The target is a lipocalin family protein from Echinicola.

Target sequence: MRKLILFGLLIFMGKMTLAQRIEPAKLKGEWKLVQADMVDQVRSSLAYRQAMGEQREAMEYKIKRLLENTFYHFQDGDSLHYTDLKEGAIVQQHANFTLDQDTLLIKKSSKIKKAKIVELTAARLVIVPIVEGKETMGKMVFEKVRP

Starting minibinder sequence: SFLSALESAKNFEEMLSFLEDFLFNSTSPEDMEEFLEVFEHFVEFAERSSGSGGFSFSPGFKQRFKDLVIFVYVLFGGSDEAEDFYEKAKAYVR

Predicted structure:
């Protein structure tokens, strides 16, 4: 009895410590989007499954555009550079960020965007955007761009 | 001719179908400006209807609209405009 309670407490405390520790220094660098739950949602939709020929190719081109051109570059201090699509062109944008425990706050112009960091390693960043307190967009998976 | 069909829509379900067709057409817009112009007709219809007791949304319509909002985000490269649309779109469906 005592050994099981003590062991359970140690595991619980260890998990709480890991869950609350996002190391800001690991965030620094350039990250490329490699997977998103929203893409899976598009590809599993009736509209996608019914699309044929040029329509299907157009949808896949735009999915590829999202995955190949989405970069987040967290720099020293609170500077973030990221890619945007404006009038059909890929452009570079700037924002400021702060990290409140596991919550990433990105100030874009006059708007604040929120995302929960659910995984951060030297090579991998997984976030879930928070919109109106909800995580309905799902996971976005990034990989570190080589130095 | 697509705008003519859109202007003849008589309810939210017809309007949503036109938005879906416009978005998934093989000649679909490359940026959000053209989509947002079409979407403004949906907003105008919703505002007109809500002032007079409006139309209620079925669970099936809400899911289709939710799917449409995800599609806009993905198909327009996860852009700032698409992100802003995602955030605002909830105001049009209760």
């Amino acid at each position: 009895m005592r050994k099981l309670i003590l062991f359970g407490l140690l595991i619980f405390m260890g998990k709480m410590t890991l869950a609350q520790r996002i190391e800001p220094a690991k965030l620094k660098g350039e990250w490329k989007l490699v997977q998103a739950d929203m893409v899976d949602q598009v590809r599993s939709s009736l509209a996608y499954r019914q699309a044929m020929g040029e329509q299907r190719e157009a949808m896949e081109y735009k999915i590829k555009r999202l995955l190949e051109n989405t970069f987040y570059h967290f720099q020293d201090g609170d500077s973030l550079h990221y890619t945007d699509l404006k009038e059909g062109a890929i452009v570079q944008q700037h924002a400021n960020f702060t990290l409140d425990q596991d919550t990433l706050l990105i100030k874009k112009s006059s708007k604040i965007k929120k995302a929960k960091i659910v995984e951060l390693t030297a090579a991998r960043l997984v976030i879930v955007p928070i919109v109106e307190g909800k995580e309905t967009m799902g996971k976005m998976v990034f990989e570190k761009v080589r130095p | 001719s697509f705008l003519s069909a859109l202007e003849s829509a008589k309810n939210f379900e017809e309007m949503l179908s036109f938005l879906e067709d416009f978005l998934f057409n093989s000649t679909s817009p490359e940026d959000m400006e053209e989509f947002l112009e079409v979407f403004e007709h949906f907003v105008e219809f919703a505002e007109r209807s809500s002032g007079s007791g409006g139309f209620s949304f079925s669970p099936g319509f809400k899911q289709r609209f939710k799917d449409l909002v995800i599609f806009v985000y993905v198909l327009f490269g996860g852009s700032d405009e698409a992100e802003d649309f995602y955030e605002k779109a909830k105001a049009y469906v209760r």

All structures and binding effects described here, however plausible, were computed rather than measured.

## Variant 1: Y73L

The Y73L variant appeared, by prediction, to bind far less strongly than the starting design. In binder helix 4, leucine still lay against the target's Met38 and Met137, as tyrosine had. The broad aromatic ring probably covered these flexible, nonpolar side chains better than a smaller aliphatic group could.

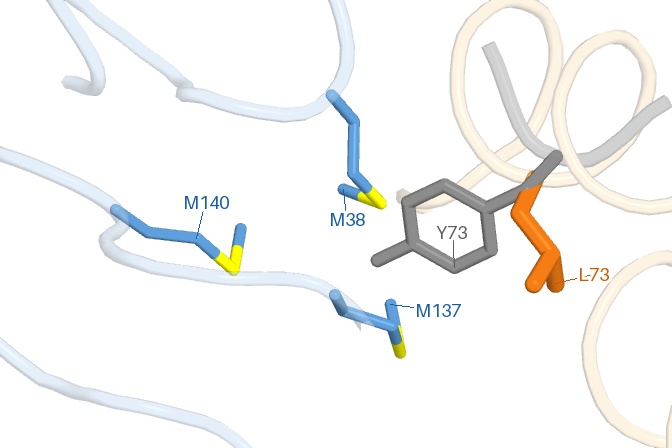
Y73L beside the target's Met38, Met137 and Met140, with the old side chain gray, the new one orange and target residues blue. Here and below, any dashes link polar atoms that lie close in one sampled model; the text goes by what most predictions agree on, which may be fewer bonds.

## Variant 2: F24W+D67A+Y73R

The predicted effect of F24W+D67A+Y73R on binding was strongly unfavorable. Binder Phe24, in helix 2, had rested on the target's Ala47 and Met59, while binder Asp67 had no stable partner. The variant could not be placed reliably on the target. Putting charged arginine beside the methionines was a plausible cause, but none of the replacements was tested alone.

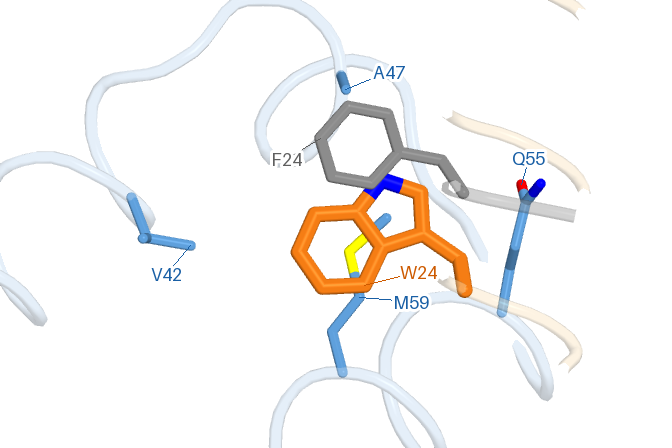
F24W with the target's Val42, Ala47, Gln55 and Met59.

## Variant 3: E83D

The binder was altered by E83D, and its modelled grip loosened. Aspartate kept this helix 5 position's salt bridges to the target's Lys108 and Lys113, but the binder shifted, and its neighboring Asp84 lost contact with target Lys111 and Lys113. The shorter acid may have reached its partners only at that neighbor's expense.

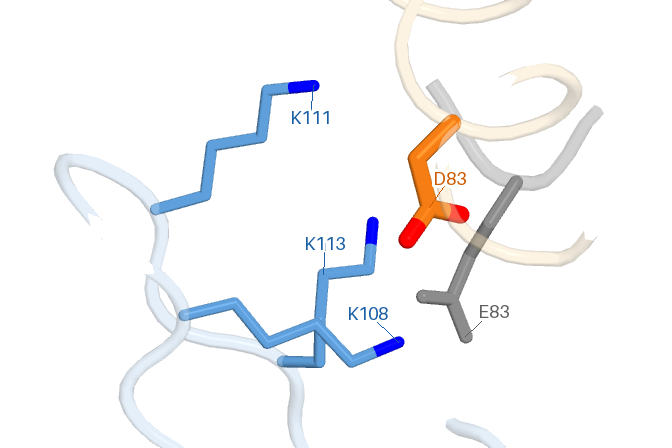
E83D with the target's Lys108, Lys111 and Lys113.

## Variant 4: L75D

Calculations indicated that L75D was roughly neutral toward complex formation. Like leucine, the aspartate in binder helix 4 lay against target Lys62 and made a backbone hydrogen bond to Arg65. It added a salt bridge to Lys62, whose benefit may have been offset by the cost of stripping water from the charges. The starting design remained the current lead.

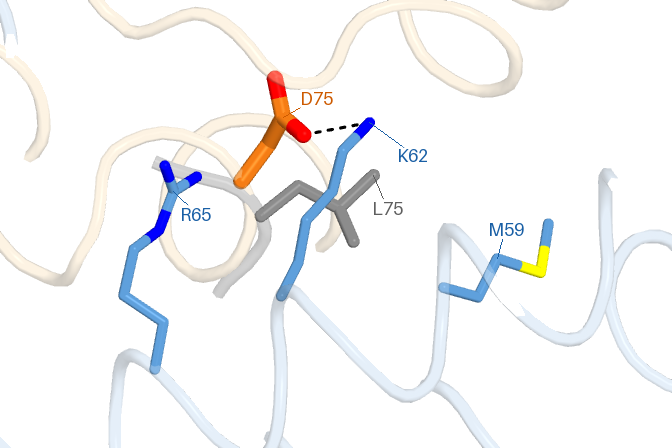
L75D with the target's Met59, Lys62 and Arg65.

## Variant 5: D31Y+F71Y+E83D

Against the target, D31Y+F71Y+E83D was predicted to perform far worse than the current lead. In binder helix 3, Tyr31 gave up the aspartate's contact with target Glu87. In helix 4, Tyr71 kept target Val42 but lost Ser45, and binder Asp84 again parted from target Lys111 and Lys113. E83D had already hurt alone, so the tyrosines may have added to the loss, in unknown shares.

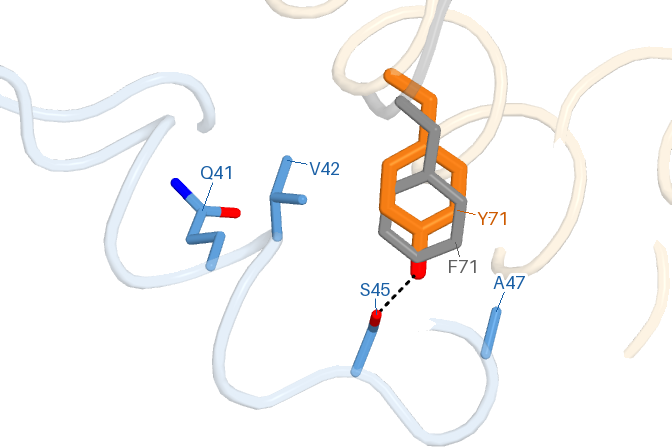
F71Y with the target's Gln41, Val42, Ser45 and Ala47.

## Variant 6: D67Y

In the model, the D67Y variant seemed to bind much less strongly than the current lead. Asp67, in binder helix 4, had made no lasting contact, and tyrosine only grazed target Gln41. Farther away, binder Tyr86 lost its hydrogen bond to target Thr136. The bulky ring may have disturbed the binder's seating, though the local contacts did not explain so large a drop.

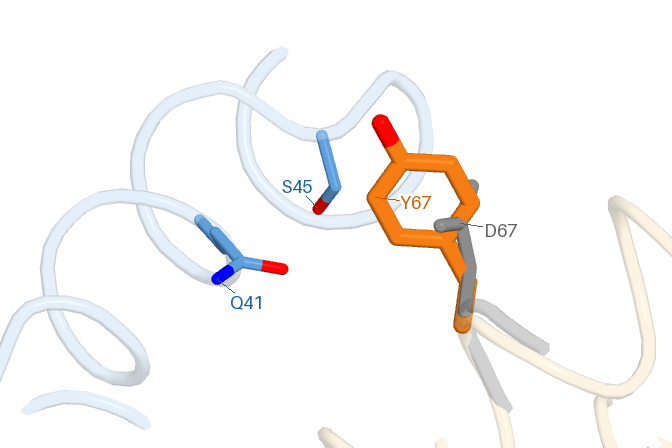
D67Y with the target's Gln41 and Ser45.

## Variant 7: I70F

The computed effect of I70F on binding was unfavorable. Ile70, in binder helix 4, had sat against the target's Met38 and Gln41, and phenylalanine kept these while also reaching Met137. The added contact did not explain the decline. Perhaps a rigid ring fitted this spot less comfortably than compact, branched isoleucine.

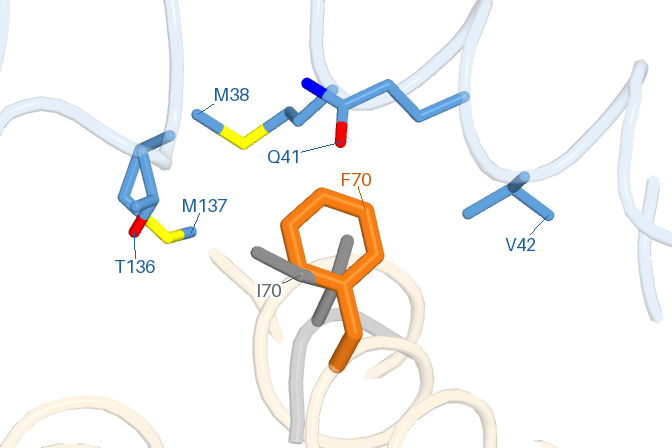
I70F with the target's Met38, Gln41, Val42, Thr136 and Met137.

## Variant 8: L75S

L75S tightened the binder's predicted grip. Serine preserved leucine's contact with target Lys62 and the backbone hydrogen bond to Arg65. The gains came elsewhere: binder Leu23 formed a backbone hydrogen bond to Lys62, and binder Phe24 extended onto target Tyr48 and Ala51, although binder Val74 left target Val42.

A small, uncharged polar group may have suited the lysine's surroundings and let helix 2 settle, without the desolvation cost of aspartate. This variant became the current lead.

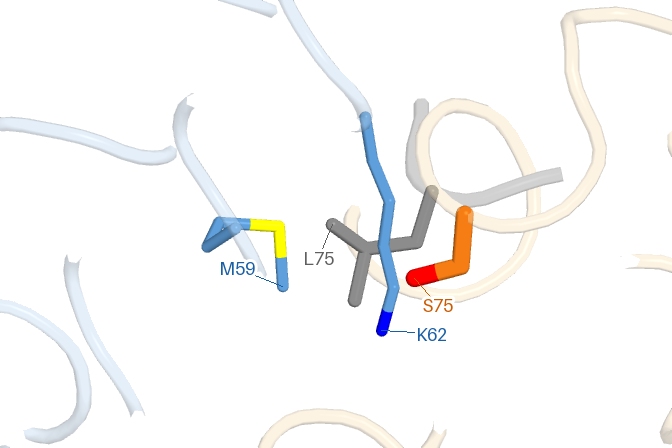
L75S with the target's Met59 and Lys62.

## Variant 9: F24Y+E83Y+Y86R

Calculations indicated that F24Y+E83Y+Y86R disfavored complex formation relative to the current lead. Binder Tyr24 held the target's Ala47, Gln55 and Met59 but lost Tyr48 and Ala51. Binder Tyr83 traded a salt bridge with target Lys108 for packing against Lys113. In helix 5, Arg86 retained neither the tyrosine's packing on target Val131 and Met137 nor its hydrogen bond to Thr136. Any of these losses could have mattered.

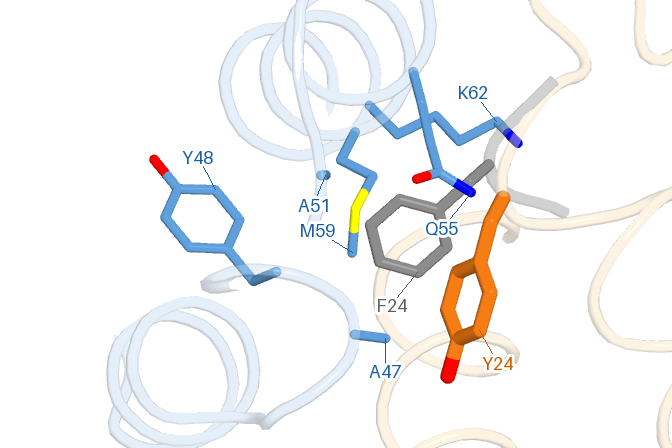
F24Y with the target's Ala47, Tyr48, Ala51, Gln55, Met59 and Lys62.

## Variant 10: S26A

The S26A variant was predicted to perform on par with the current lead and was not kept. This binder loop residue hydrogen-bonded to target Lys62 through its backbone both before and after, which probably made the serine hydroxyl dispensable.

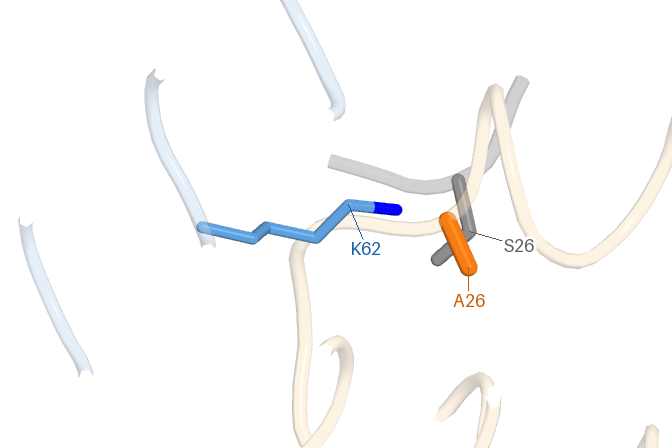
S26A with the target's Lys62.

## Variant 11: Q63H+S75Q+G77S

It seemed from the prediction that Q63H+S75Q+G77S bound far less strongly than the current lead. Binder His63 lost the glutamine's faint contact with target Gln41. Binder Gln75 kept the backbone bond to target Arg65 but left Lys62. In the following loop, Ser77 hydrogen-bonded to Arg65 and rested on target Leu85, which glycine had only brushed.

Binder Phe24 also withdrew from target Tyr48, Ala51 and Gln55. A longer residue at 75 or the loss of glycine's flexibility could have been responsible, but the effects were not separated.

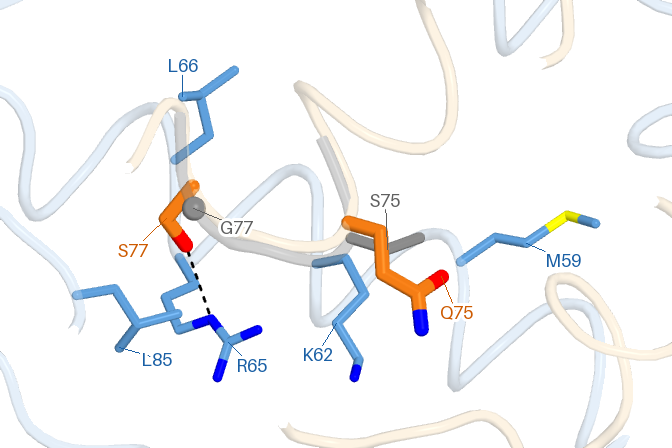
S75Q and G77S with the target's Met59, Lys62, Arg65, Leu66 and Leu85.

## Variant 12: F71M+E87D+K90Y

F71M+E87D+K90Y had essentially no computed effect on binding. Binder Met71 kept the target's Val42 and Ala47 but lost Ser45. In helix 5, Asp87 retained the salt bridge to target Lys113 without glutamate's packing on Lys113 and Val131. Binder Tyr90 spread over target Val131, Glu132, Lys134 and Thr136, where lysine had made only glancing contact. Gains and losses may have cancelled, and the current lead stayed.

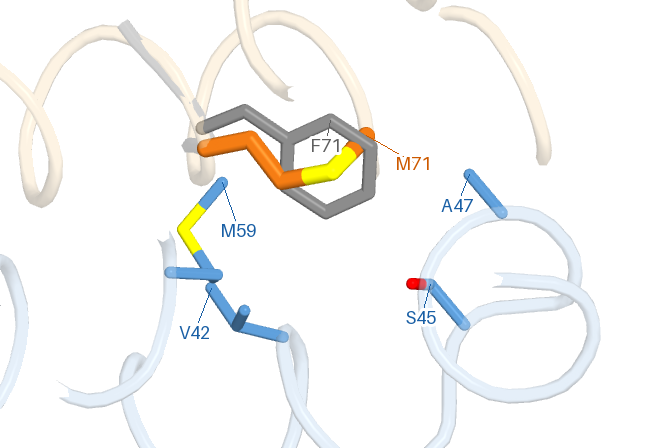
F71M with the target's Val42, Ser45, Ala47 and Met59.

## Variant 13: L23R

With L23R, the binder's modelled grip loosened. Leu23, in helix 2, had made a backbone hydrogen bond to target Lys62, whereas arginine merely skimmed Ala47. Adjacent binder Phe24 also lost target Tyr48 and Ala51. Since the missing bond came from the backbone, the long, positive side chain probably acted by changing how the helix sat.

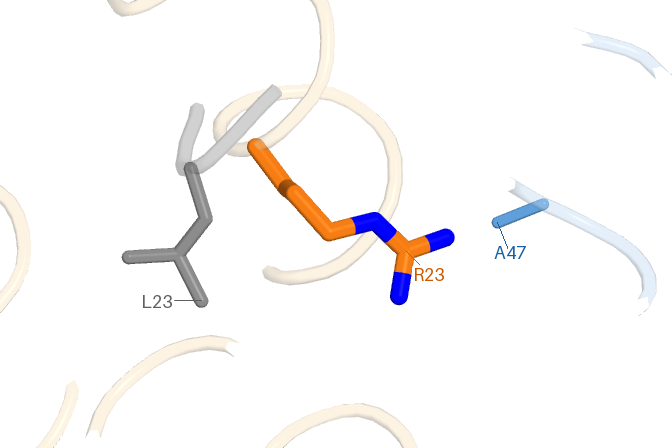
L23R with the target's Ala47.

## Variant 14: E87Q

Calculations indicated that E87Q was about neutral toward complex formation, and it was not carried forward. The binder's glutamine replaced the salt bridge to target Lys113 with a hydrogen bond and stayed against Val131. A polar group of the same length apparently sufficed without the charge.

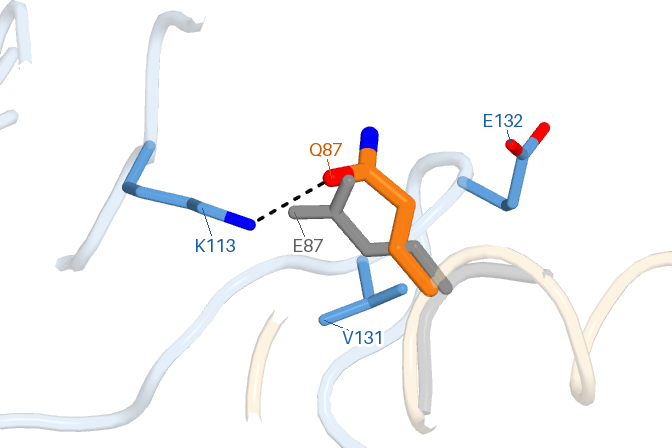
E87Q with the target's Lys113, Val131 and Glu132.

## Variant 15: F24V

Against the target, F24V was expected to perform about as well as the current lead, which was retained. Valine kept the target's Gln55 and Met59 but gave up Ala47, Tyr48 and Ala51, while binder Val74 regained target Val42. The ring's wider reach thus appeared optional, which also cast doubt on it as the source of the L75S gain.

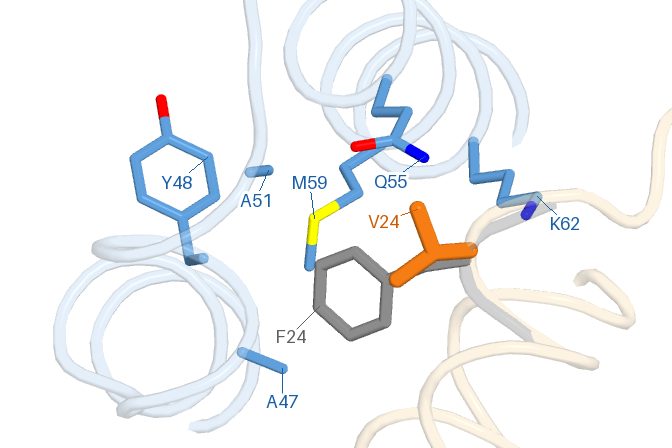
F24V with the target's Ala47, Tyr48, Ala51, Gln55, Met59 and Lys62.

## Variant 16: K66L+F71M+R94N

The K66L+F71M+R94N variant appeared in the model to bind more strongly than the current lead, and replaced it. Binder Leu66 only brushed target Gln41, as lysine had. Terminal Asn94 lightly touched target Lys134, where arginine had no stable partner. Binder Met71 again held target Val42 and Ala47, while binder Val74 moved from target Lys62 onto Val42 and Leu66.

Flexible methionine may have eased the nonpolar packing, but the same shift had accompanied neutral variant 12. Removing positive charges near a lysine-rich target could also have helped, so no single replacement could be credited.

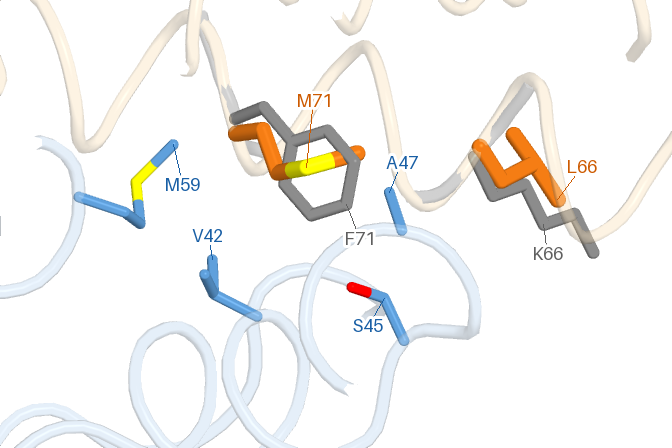
F71M and K66L with the target's Val42, Ser45, Ala47 and Met59.

## What the predictions favored

The best design carried K66L+F71M+L75S+R94N. It had a confidently modelled interface and was predicted to bind far better than the starting design.

Final sequence: SFLSALESAKNFEEMLSFLEDFLFNSTSPEDMEEFLEVFEHFVEFAERSSGSGGFSFSPGFKQRFLDLVIMVYVSFGGSDEAEDFYEKAKAYVN

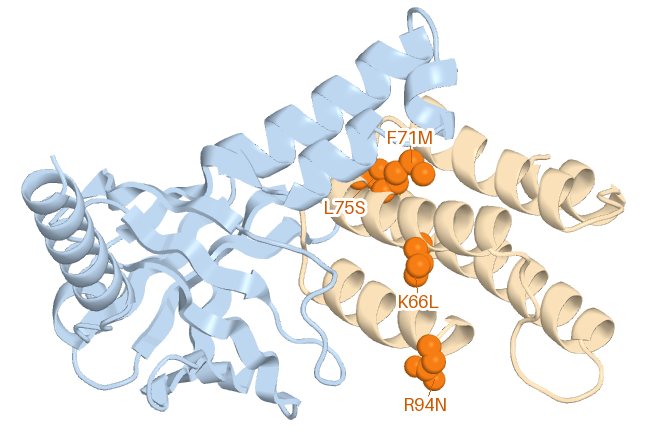
The final complex, with the target pale blue, the binder pale orange and side chains that differ from the start as orange spheres.

In binder helix 4, the predictions favored a nonpolar face of Ile70, Met71, Tyr73 and Val74 against the target's Met38, Val42, Ala47, Leu66 and Met137. Position 73 preferred an aromatic ring, position 70 preferred isoleucine, and position 75, beside target Lys62, did best with small, uncharged serine.

In helix 5, the models placed binder Asp80, Glu83 and Asp84 against the target's Lys108, Lys111 and Lys113, with glutamate's length preferred at 83. Binder Tyr86 covered target Val131 and Met137, while position 87 accepted a neutral amide. In and after helix 2, backbone groups at 23 and 26 engaged target Lys62, and either phenylalanine or valine served at 24.

The predictions argued against bulky rings at binder positions 67 and 70, arginine at 23, leucine at 73 and a shortened acid at 83. An extra salt bridge or wider contact alone did not reliably improve predicted binding.